The site on this Lsm C-terminal domain-containing protein from Nitrososphaerota posed a problem of mixed chemistry. Methionine, proline, valine and phenylalanine side chains shared the surface with lysines and a glutamate, so a binder had to cover nonpolar groups without stranding charges away from water.

Target sequence: MSSLVEKKYIEELSSIVGKRVRVDTEEGEVEGTLIAVDPLLNLIIEIKAETTIRIVYSSKVVKKITLLEELFDLKGLADRLNKVFPNMVKLREDIGAIIVMDKIKVTKSGVVEGTGPSAEKVKQVYDAYLQELKSKKE

Starting antibody Fv: VH: EVQLVESGGGLVQPGGSLRLSCAASGFTDNDYFIHWVRQAPGKGLEWVASIYIKSLITYYADSVKGRFTISADTSKNTAYLQMNSLRAEDTAVYYCARAPSDSFLDDSDDVYWGQGTLVTVSS VL: DIQMTQSPSSLSASVGDRVTITCRASQSIGKWLAWYQQKPGKAPKLLIYSASNLQSGVPSRFSGSRSGTDFTLTISSLQPEDFATYYCQQAFSILLTFGQGTKVEIK

Folding the sequences together gives this model.
């Protein structure tokens, strides 16, 4: 029982490497890409801003790790987009994207194709959706 | 050089039908909307229907759903509003407007309006 | 549906007056609001797009502003040709909606 649980735990931890996470510590919250984690929750995250940095956290300071990718619901975003662009929103779960007006592509990372006012509207909806997710994770 | 011309308005009895046309000239692409907007005598502007020319997807105001049909013939650069089961409250000047797909009906250099065609629904 | 509440419904003013017309959206529409001017027997004429951008050929006495879901059209010094009806219109959704209109009349 405990051996099977430990094996499953390690497998689940390994599966989130490379994905976006939020690390909660007593000093605050940090978001980034999980580069490495061990079974004791020693971990490394990478933050990309003007420069790229990596932070090594000891498990002793980590309170919680939240996988941000799993909170993002592509269908939820598509439903919100469909209120602005009725019948022009195509959900492509097979490629992890939403296509708007056959010319704007949005993924969990944001608007990745398309420009102009319609792309700005799509980005506005995306940003509002992210803000909803941030509020719910509290 | 860019022009929109509405036609097909007139007097019709309640329950009758009319087809309005919006002929466009001077445009070079299909990535735009045609909107029909009406104005009853002494009243404000009311959106009626829209068509996205690139994909022919259509939209209708609740007040006209099931009675009006918007369509387009891209080879003639013309949009149509087929109006059936007309009522007295459909009496209005009907304008067509053309706008790029990016802004729907909010863009500085590419929003165009026709001069309107009067539809009178009266016994 | 996004409802646009425009006020006042009418106003009387003199040449040279500063005129302010307001419009409120029932939900967030970002900057995607236009102002139109319409004179009797004429098609609407676009004045302001994207809340604050002046359409080409429109006099600089016209200006638009936004605060959240509240939008304002201002005419800094009213001219004789400005007596008309003004409409706001949201363009955030393809399901377009107009304000009820504001008639600006000679005092």
């Amino acid at each position: 029982m405990s051996s099977l649980v430990e094996k499953k735990y390690i497998e689940e931890l390994s599966s989130i490497v490379g994905k976006r996470v939020r690390v909660d510590t007593e000093e605050g919250e940090v978001e980034g890409t999980l580069i490495a984690v061990d079974p004791l929750l020693n971990l490394i995250i990478e933050i990309k801003a003007e420069t790229t940095i990596r932070i090594v956290y000891s498990s002793k300071v980590v309170k919680k790790i939240t996988l941000l990718e799993e909170l993002f619901d592509l269908k939820g975003l598509a439903d919100r987009l469909n209120k602005v662009f009725p019948n022009m929103v195509k959900l492509r779960e097979d490629i992890g994207a939403i296509i708007v007006m056959d010319k704007i592509k949005v993924t969990k990372s944001g608007v990745v194709e398309g420009t102009g006012p319609s792309a700005e509207k799509v980005k506005q909806v995306y940003d509002a959706y992210l803000q909803e997710l941030k509020s719910k994770k509290e | 050089e860019v022009q929109l011309v509405e036609s097909g308005g007139g007097l019709v009895q309640p329950g009758g039908s009319l087809r309005l046309s919006c002929a466009a000239s001077g445009f070079t692409d299909n990535d735009y909307f045609i909107h029909w907007v009406r104005q009853a005598p002494g009243k404000g502007l009311e959106w009626v229907a829209s068509i996205y020319i690139k994909s022919l997807i259509t939209y209708y105001a609740d007040s006209v759903k099931g009675r009006f049909t918007i369509s387009a013939d891209t080879s003639k650069n013309t949009a149509y509003l087929q109006m059936n089961s007309l009522r007295a409250e459909d009496t209005a000047v009907y304008y067509c407007a053309r706008a790029p797909s990016d802004s729907f009906l909010d863009d500085s250099d590419d929003v165009y309006w026709g001069q309107g065609t009067l539809v009178t629904v009266s016994s | 549906d996004i409802q646009m509440t425009q006020s006042p419904s009418s106003l009387s003013a003199s040449v040279g007056d500063r005129v302010t017309i307001t419009c409120r959206a029932s939900q967030s529409i970002g900057k995607w609001l236009a102002w139109y001017q319409q004179k009797p027997g004429k098609a609407p004429k676009l004045l302001i797009y994207s809340a604050s951008n002046l359409q080409s050929g429109v006099p600089s006495r016209f200006s638009g502003s936004r605060s959240g879901t509240d939008f304002t059209l201002t005419i800094s010094s009213l001219q004789p040709e400005d007596f008309a009806t003004y409409y706001c219109q949201q363009a955030f959704s393809i399901l377009l909606t107009f304000g009820q209109g504001t008639k600006v009349e000679i005092k």

Residues were numbered sequentially along each chain, not by an antibody convention. All structures, and all judgments of whether binding rose, fell or held, were computed rather than measured.

## Mutant 1

The predicted consequence of heavy-chain p.Tyr52Ile / light-chain p.Phe92Ser for complex formation was a large loss. In the starting design, the tyrosine had rested against target Met88 and Met101, and the phenylalanine against target Val84, Lys121, Gln124 and Val125. The mutant could not be placed reliably. Lost aromatic surface was a plausible cause, though neither mutation was isolated.

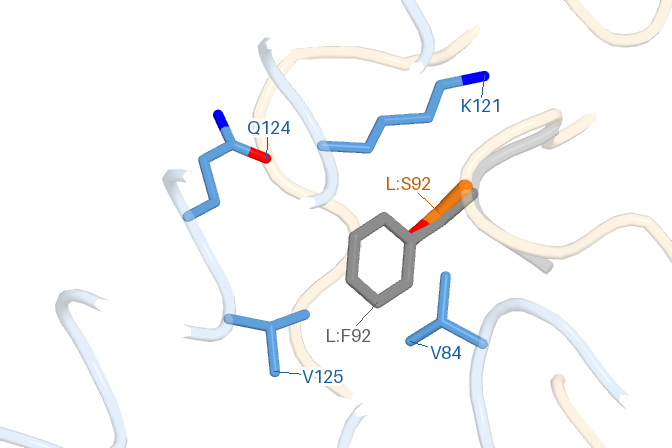
Light-chain p.Phe92Ser, with the old side chain gray, the new one orange, and target Val84, Lys121, Gln124 and Val125 blue. The close-ups each come from a single predicted structure, whose polar contacts are dashed; the text counts only contacts that most of the models share.

## Mutant 2

Computed affinity after heavy-chain p.Asp31Leu / light-chain p.Trp32Thr was sharply reduced. The aspartate had formed a salt bridge with target Lys103, while the tryptophan had covered target Pro117, Glu120 and Lys121 and hydrogen-bonded to Gln124. No trustworthy binding geometry emerged. Leucine cannot pair with a charge, and threonine probably could not replace the broad indole ring.

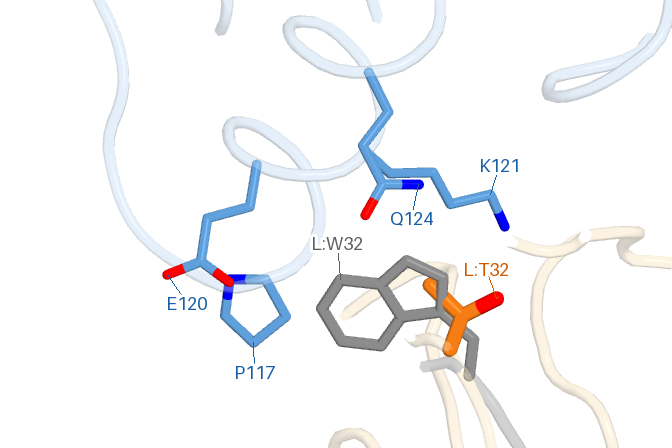
Light-chain p.Trp32Thr beside target Pro117, Glu120, Lys121 and Gln124.

## Mutant 3

The modelled affinity conferred by heavy-chain p.Phe104Tyr / light-chain p.Ala91Gly roughly equalled that of the running best. Tyrosine kept the contact with target Phe85, and glycine kept the backbone hydrogen bond to target Lys121, which required no binder side chain. Heavy-chain Asp102 lost its backbone-to-backbone bond with target Ser118. The pair was set aside.

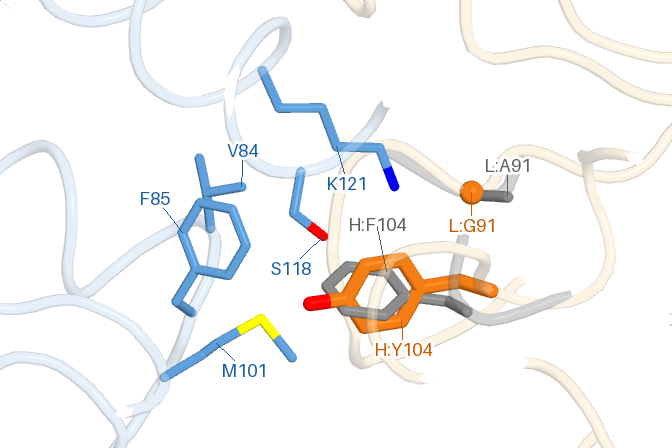
Heavy-chain p.Phe104Tyr / light-chain p.Ala91Gly with target Val84, Phe85, Met101, Ser118 and Lys121.

## Mutant 4

Relative to the running best, heavy-chain p.Phe33Leu / p.Ser101Gln gave an approximately equivalent predicted binder and was not kept. Leucine gave up the ring's contacts with target Met88 and Met101, and glutamine only grazed target Lys103, to which serine had hydrogen-bonded. New hydrogen bonds from heavy-chain Asp102 to target Ser118, and heavy-chain Phe104 reaching target Met88, may have compensated.

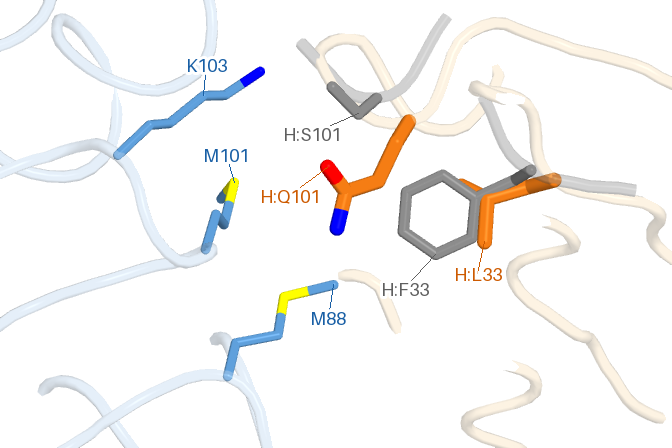
Heavy-chain p.Phe33Leu / p.Ser101Gln near target Met88, Met101 and Lys103.

## Mutant 5

Taken as a pair, heavy-chain p.Tyr52Ser / light-chain p.Trp32Ala appeared to disfavor predicted binding strongly. Small side chains replaced the rings that had covered the two target methionines and the helix bearing target Pro117, and no dependable complex was obtained. Both positions had figured in earlier large losses, but their separate contributions remained unresolved.

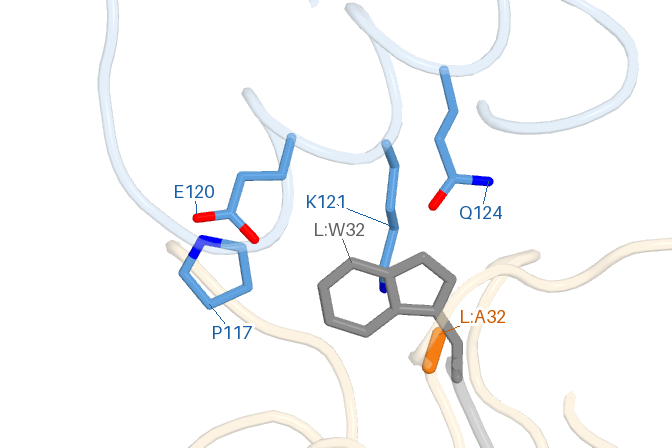
Light-chain p.Trp32Ala with target Pro117, Glu120, Lys121 and Gln124.

## Mutant 6

As for heavy-chain p.Asp31Glu / p.Phe104Tyr, the antibody was expected to bind better and became the running best. Glutamate only brushed target Lys103, the former salt-bridge partner, and the ring shifted from target Phe85 to Lys121. Light-chain Ile94 picked up target Phe85, and heavy-chain Ile57 moved from target Asn87 to Met88. This repacking may have helped, although the same tyrosine had brought no gain in mutant 3.

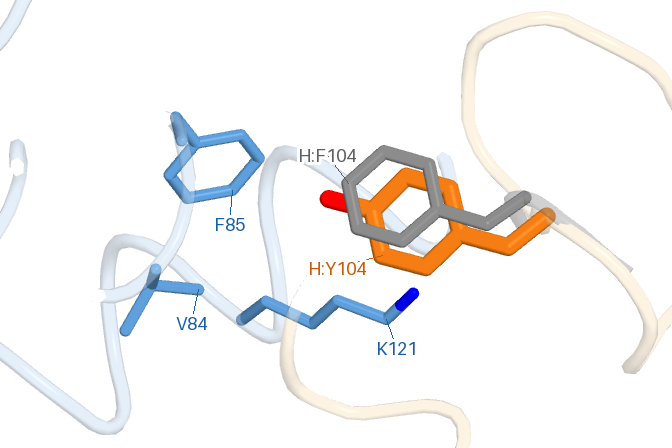
Heavy-chain p.Phe104Tyr among target Val84, Phe85 and Lys121.

## Mutant 7

For complex formation, heavy-chain p.Phe33Leu meant a predicted loss. Phenylalanine had leaned on target Met88, whereas leucine found no lasting partner. Heavy-chain Tyr104 also left target Lys121, and light-chain Ile94 left target Phe85. Since this leucine had been tolerated in mutant 4, its cost seemed to depend on the surrounding residues.

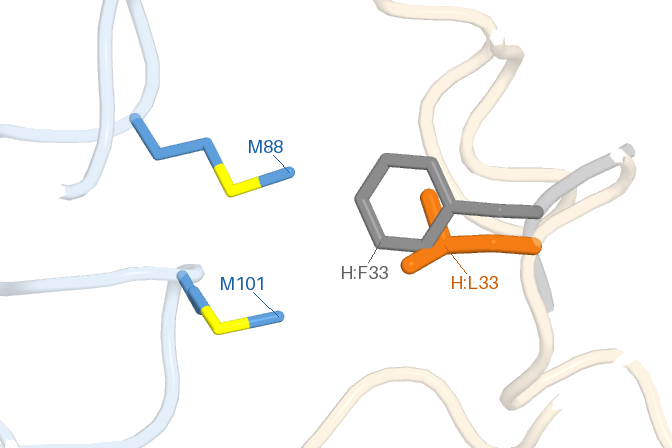
Heavy-chain p.Phe33Leu near target Met88 and Met101.

## Mutant 8

Modelled affinity fell steeply after heavy-chain p.Asp102Asn / light-chain p.Lys31Asn. Heavy-chain Asn102 stayed against target Pro117 but lost the backbone hydrogen bond to target Ser118. Light-chain Asn31 merely skimmed target Gln124, where lysine had salt-bridged to target Glu120. Removing two charges probably spoiled the electrostatic match, with each mutation's share unknown.

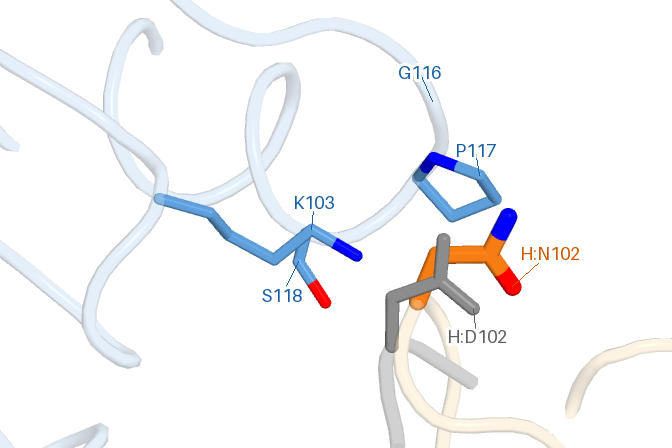
Heavy-chain p.Asp102Asn with target Lys103, Gly116, Pro117 and Ser118.

## Mutant 9

The computed affinity conferred by light-chain p.Ala91Asp exceeded that of the running best, and the mutation was carried forward. The backbone hydrogen bond to target Lys121 persisted, while heavy-chain hydrogen bonds to target Ser118 rearranged and heavy-chain Tyr52 regained target Met101. A carboxylate near the lysine plausibly added attraction, although no new salt bridge appeared.

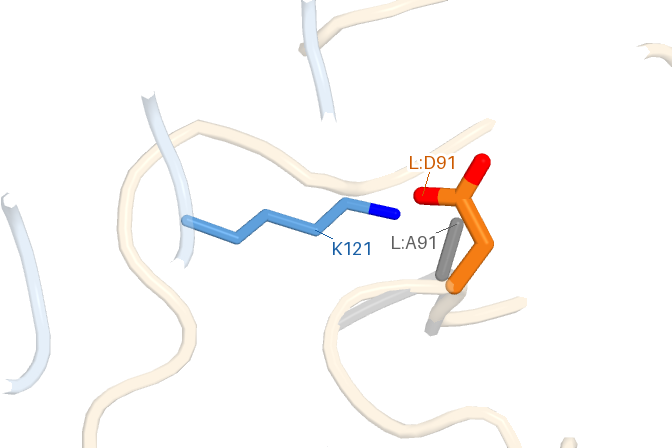
Light-chain p.Ala91Asp beside target Lys121.

## Mutant 10

Compared with the running best, light-chain p.Ile94Phe made a similar predicted binder and was not retained. The backbone hydrogen bond with target Val84 survived, as did packing against target Phe85 and Met88. The side chain exchanged target Pro86 for Met101, while heavy-chain Phe33 lost target Met88, apparently an even trade.

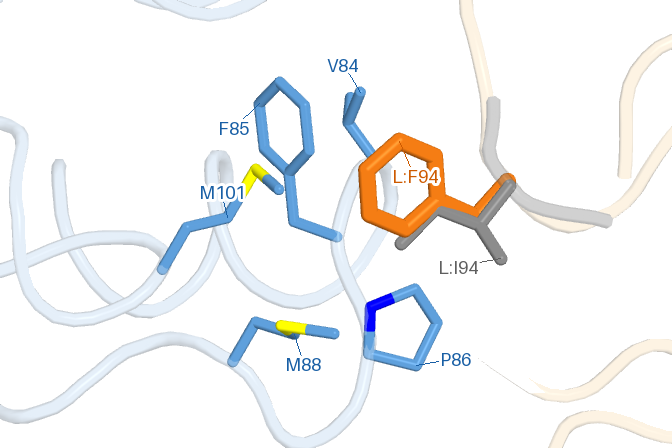
Light-chain p.Ile94Phe with target Val84, Phe85, Pro86, Met88 and Met101.

## Mutant 11

Taken together, heavy-chain p.Ile57Thr / light-chain p.Ile94Phe appeared about neutral for modelled binding, so the running best stood. Threonine kept isoleucine's contact with target Met88 and added Asn87, and phenylalanine behaved as in mutant 10. Heavy-chain Tyr104 gained target Pro117 and Glu120, but the extra contacts brought no evident benefit.

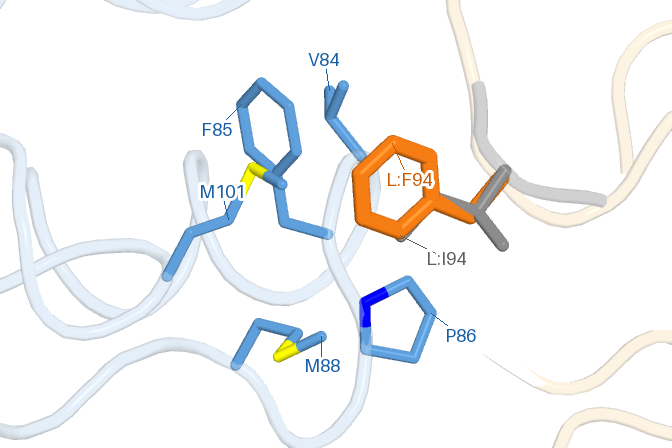
Light-chain p.Ile94Phe amid target Val84, Phe85, Pro86, Met88 and Met101.

## Mutant 12

With heavy-chain p.Tyr59Leu / light-chain p.Trp32Pro, the antibody ended up with far worse predicted binding. Leucine still touched target Pro86 but lacked the hydroxyl to bond with its backbone. Of tryptophan's partners, proline retained only target Lys121, and neighboring light-chain Lys31 lost its salt bridge to target Glu120. Proline may also have distorted the loop.

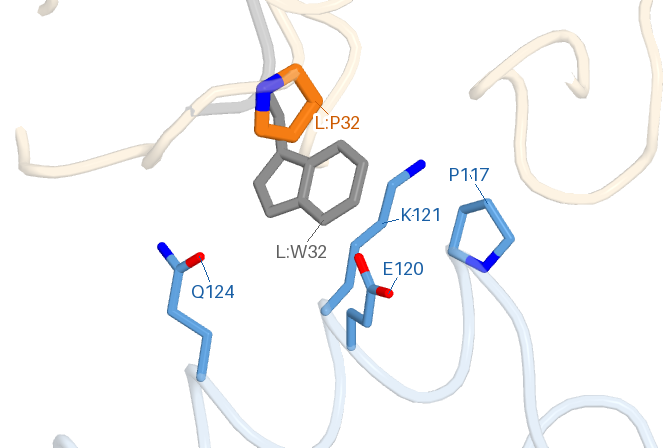
Light-chain p.Trp32Pro near target Pro117, Glu120, Lys121 and Gln124.

## Mutant 13

The computed effect of heavy-chain p.Leu56Gly / p.Ser101Tyr on complex formation was a gain, and both mutations were kept. Neither leucine nor glycine engaged the target steadily. Serine had offered a backbone hydrogen bond to target Ser118, whereas tyrosine lay against target Met88 and Met101 and bonded to the latter's backbone. Heavy-chain Phe33 and Tyr52 each gave up a methionine contact, and heavy-chain Tyr104 hydrogen-bonded to target Glu120. Rings suit methionine's polarizable sulfur, making the new tyrosine the likelier contributor, though it was never tested alone.

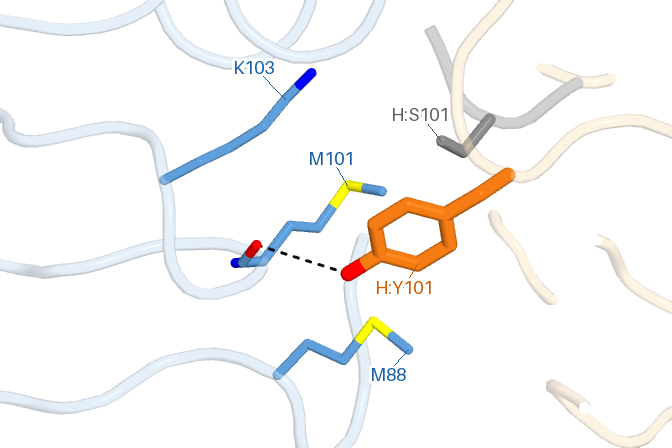
Heavy-chain p.Ser101Tyr with target Met88, Met101 and Lys103.

## Mutant 14

Predicted affinity after heavy-chain p.Phe33Tyr / p.Tyr104His was greatly reduced. Heavy-chain Tyr33 made fuller contact with target Met88 than phenylalanine had. Histidine, however, scarcely reached target Pro117, where tyrosine had covered target Gly116, Pro117 and Glu120 and hydrogen-bonded to the glutamate. Its shorter reach seemed the more probable cause.

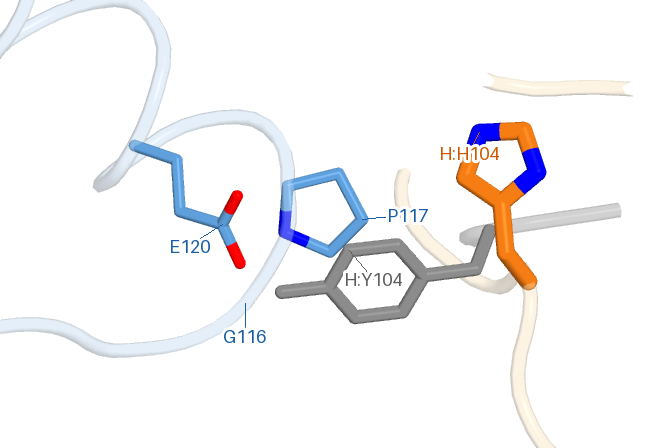
Heavy-chain p.Tyr104His beside target Gly116, Pro117 and Glu120.

## The resulting design

The overall best was mutant 13, carrying heavy-chain p.Asp31Glu / p.Leu56Gly / p.Ser101Tyr / p.Phe104Tyr and light-chain p.Ala91Asp. Its interface was modelled confidently, and its predicted binding was far better than at the start.

Final sequence: VH: EVQLVESGGGLVQPGGSLRLSCAASGFTDNEYFIHWVRQAPGKGLEWVASIYIKSGITYYADSVKGRFTISADTSKNTAYLQMNSLRAEDTAVYYCARAPYDSYLDDSDDVYWGQGTLVTVSS VL: DIQMTQSPSSLSASVGDRVTITCRASQSIGKWLAWYQQKPGKAPKLLIYSASNLQSGVPSRFSGSRSGTDFTLTISSLQPEDFATYYCQQDFSILLTFGQGTKVEIK

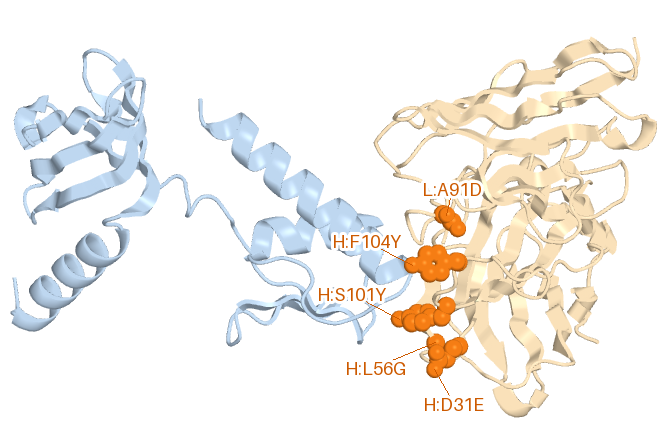
The whole final complex, with the target pale blue, the binder pale orange and the mutated side chains as orange spheres.

The predictions favored large aromatics over the target's nonpolar surfaces: light-chain Trp32 and Phe92 along the helix bearing target Lys121, heavy-chain Tyr101 on the methionines, and heavy-chain Tyr59 and Tyr104 hydrogen-bonding at target Pro86 and Glu120, respectively. They also favored complementary charges, with heavy-chain Asp102 at target Lys103, light-chain Lys31 at target Glu120, and light-chain Asp91 near target Lys121. Light-chain position 94, anchored through its backbone, accepted isoleucine or phenylalanine.

The changes to avoid, judged mostly from paired mutations, were shrinking the interface aromatics, including heavy-chain Tyr52 and in some settings Phe33, and neutralizing heavy-chain Asp102 together with light-chain Lys31.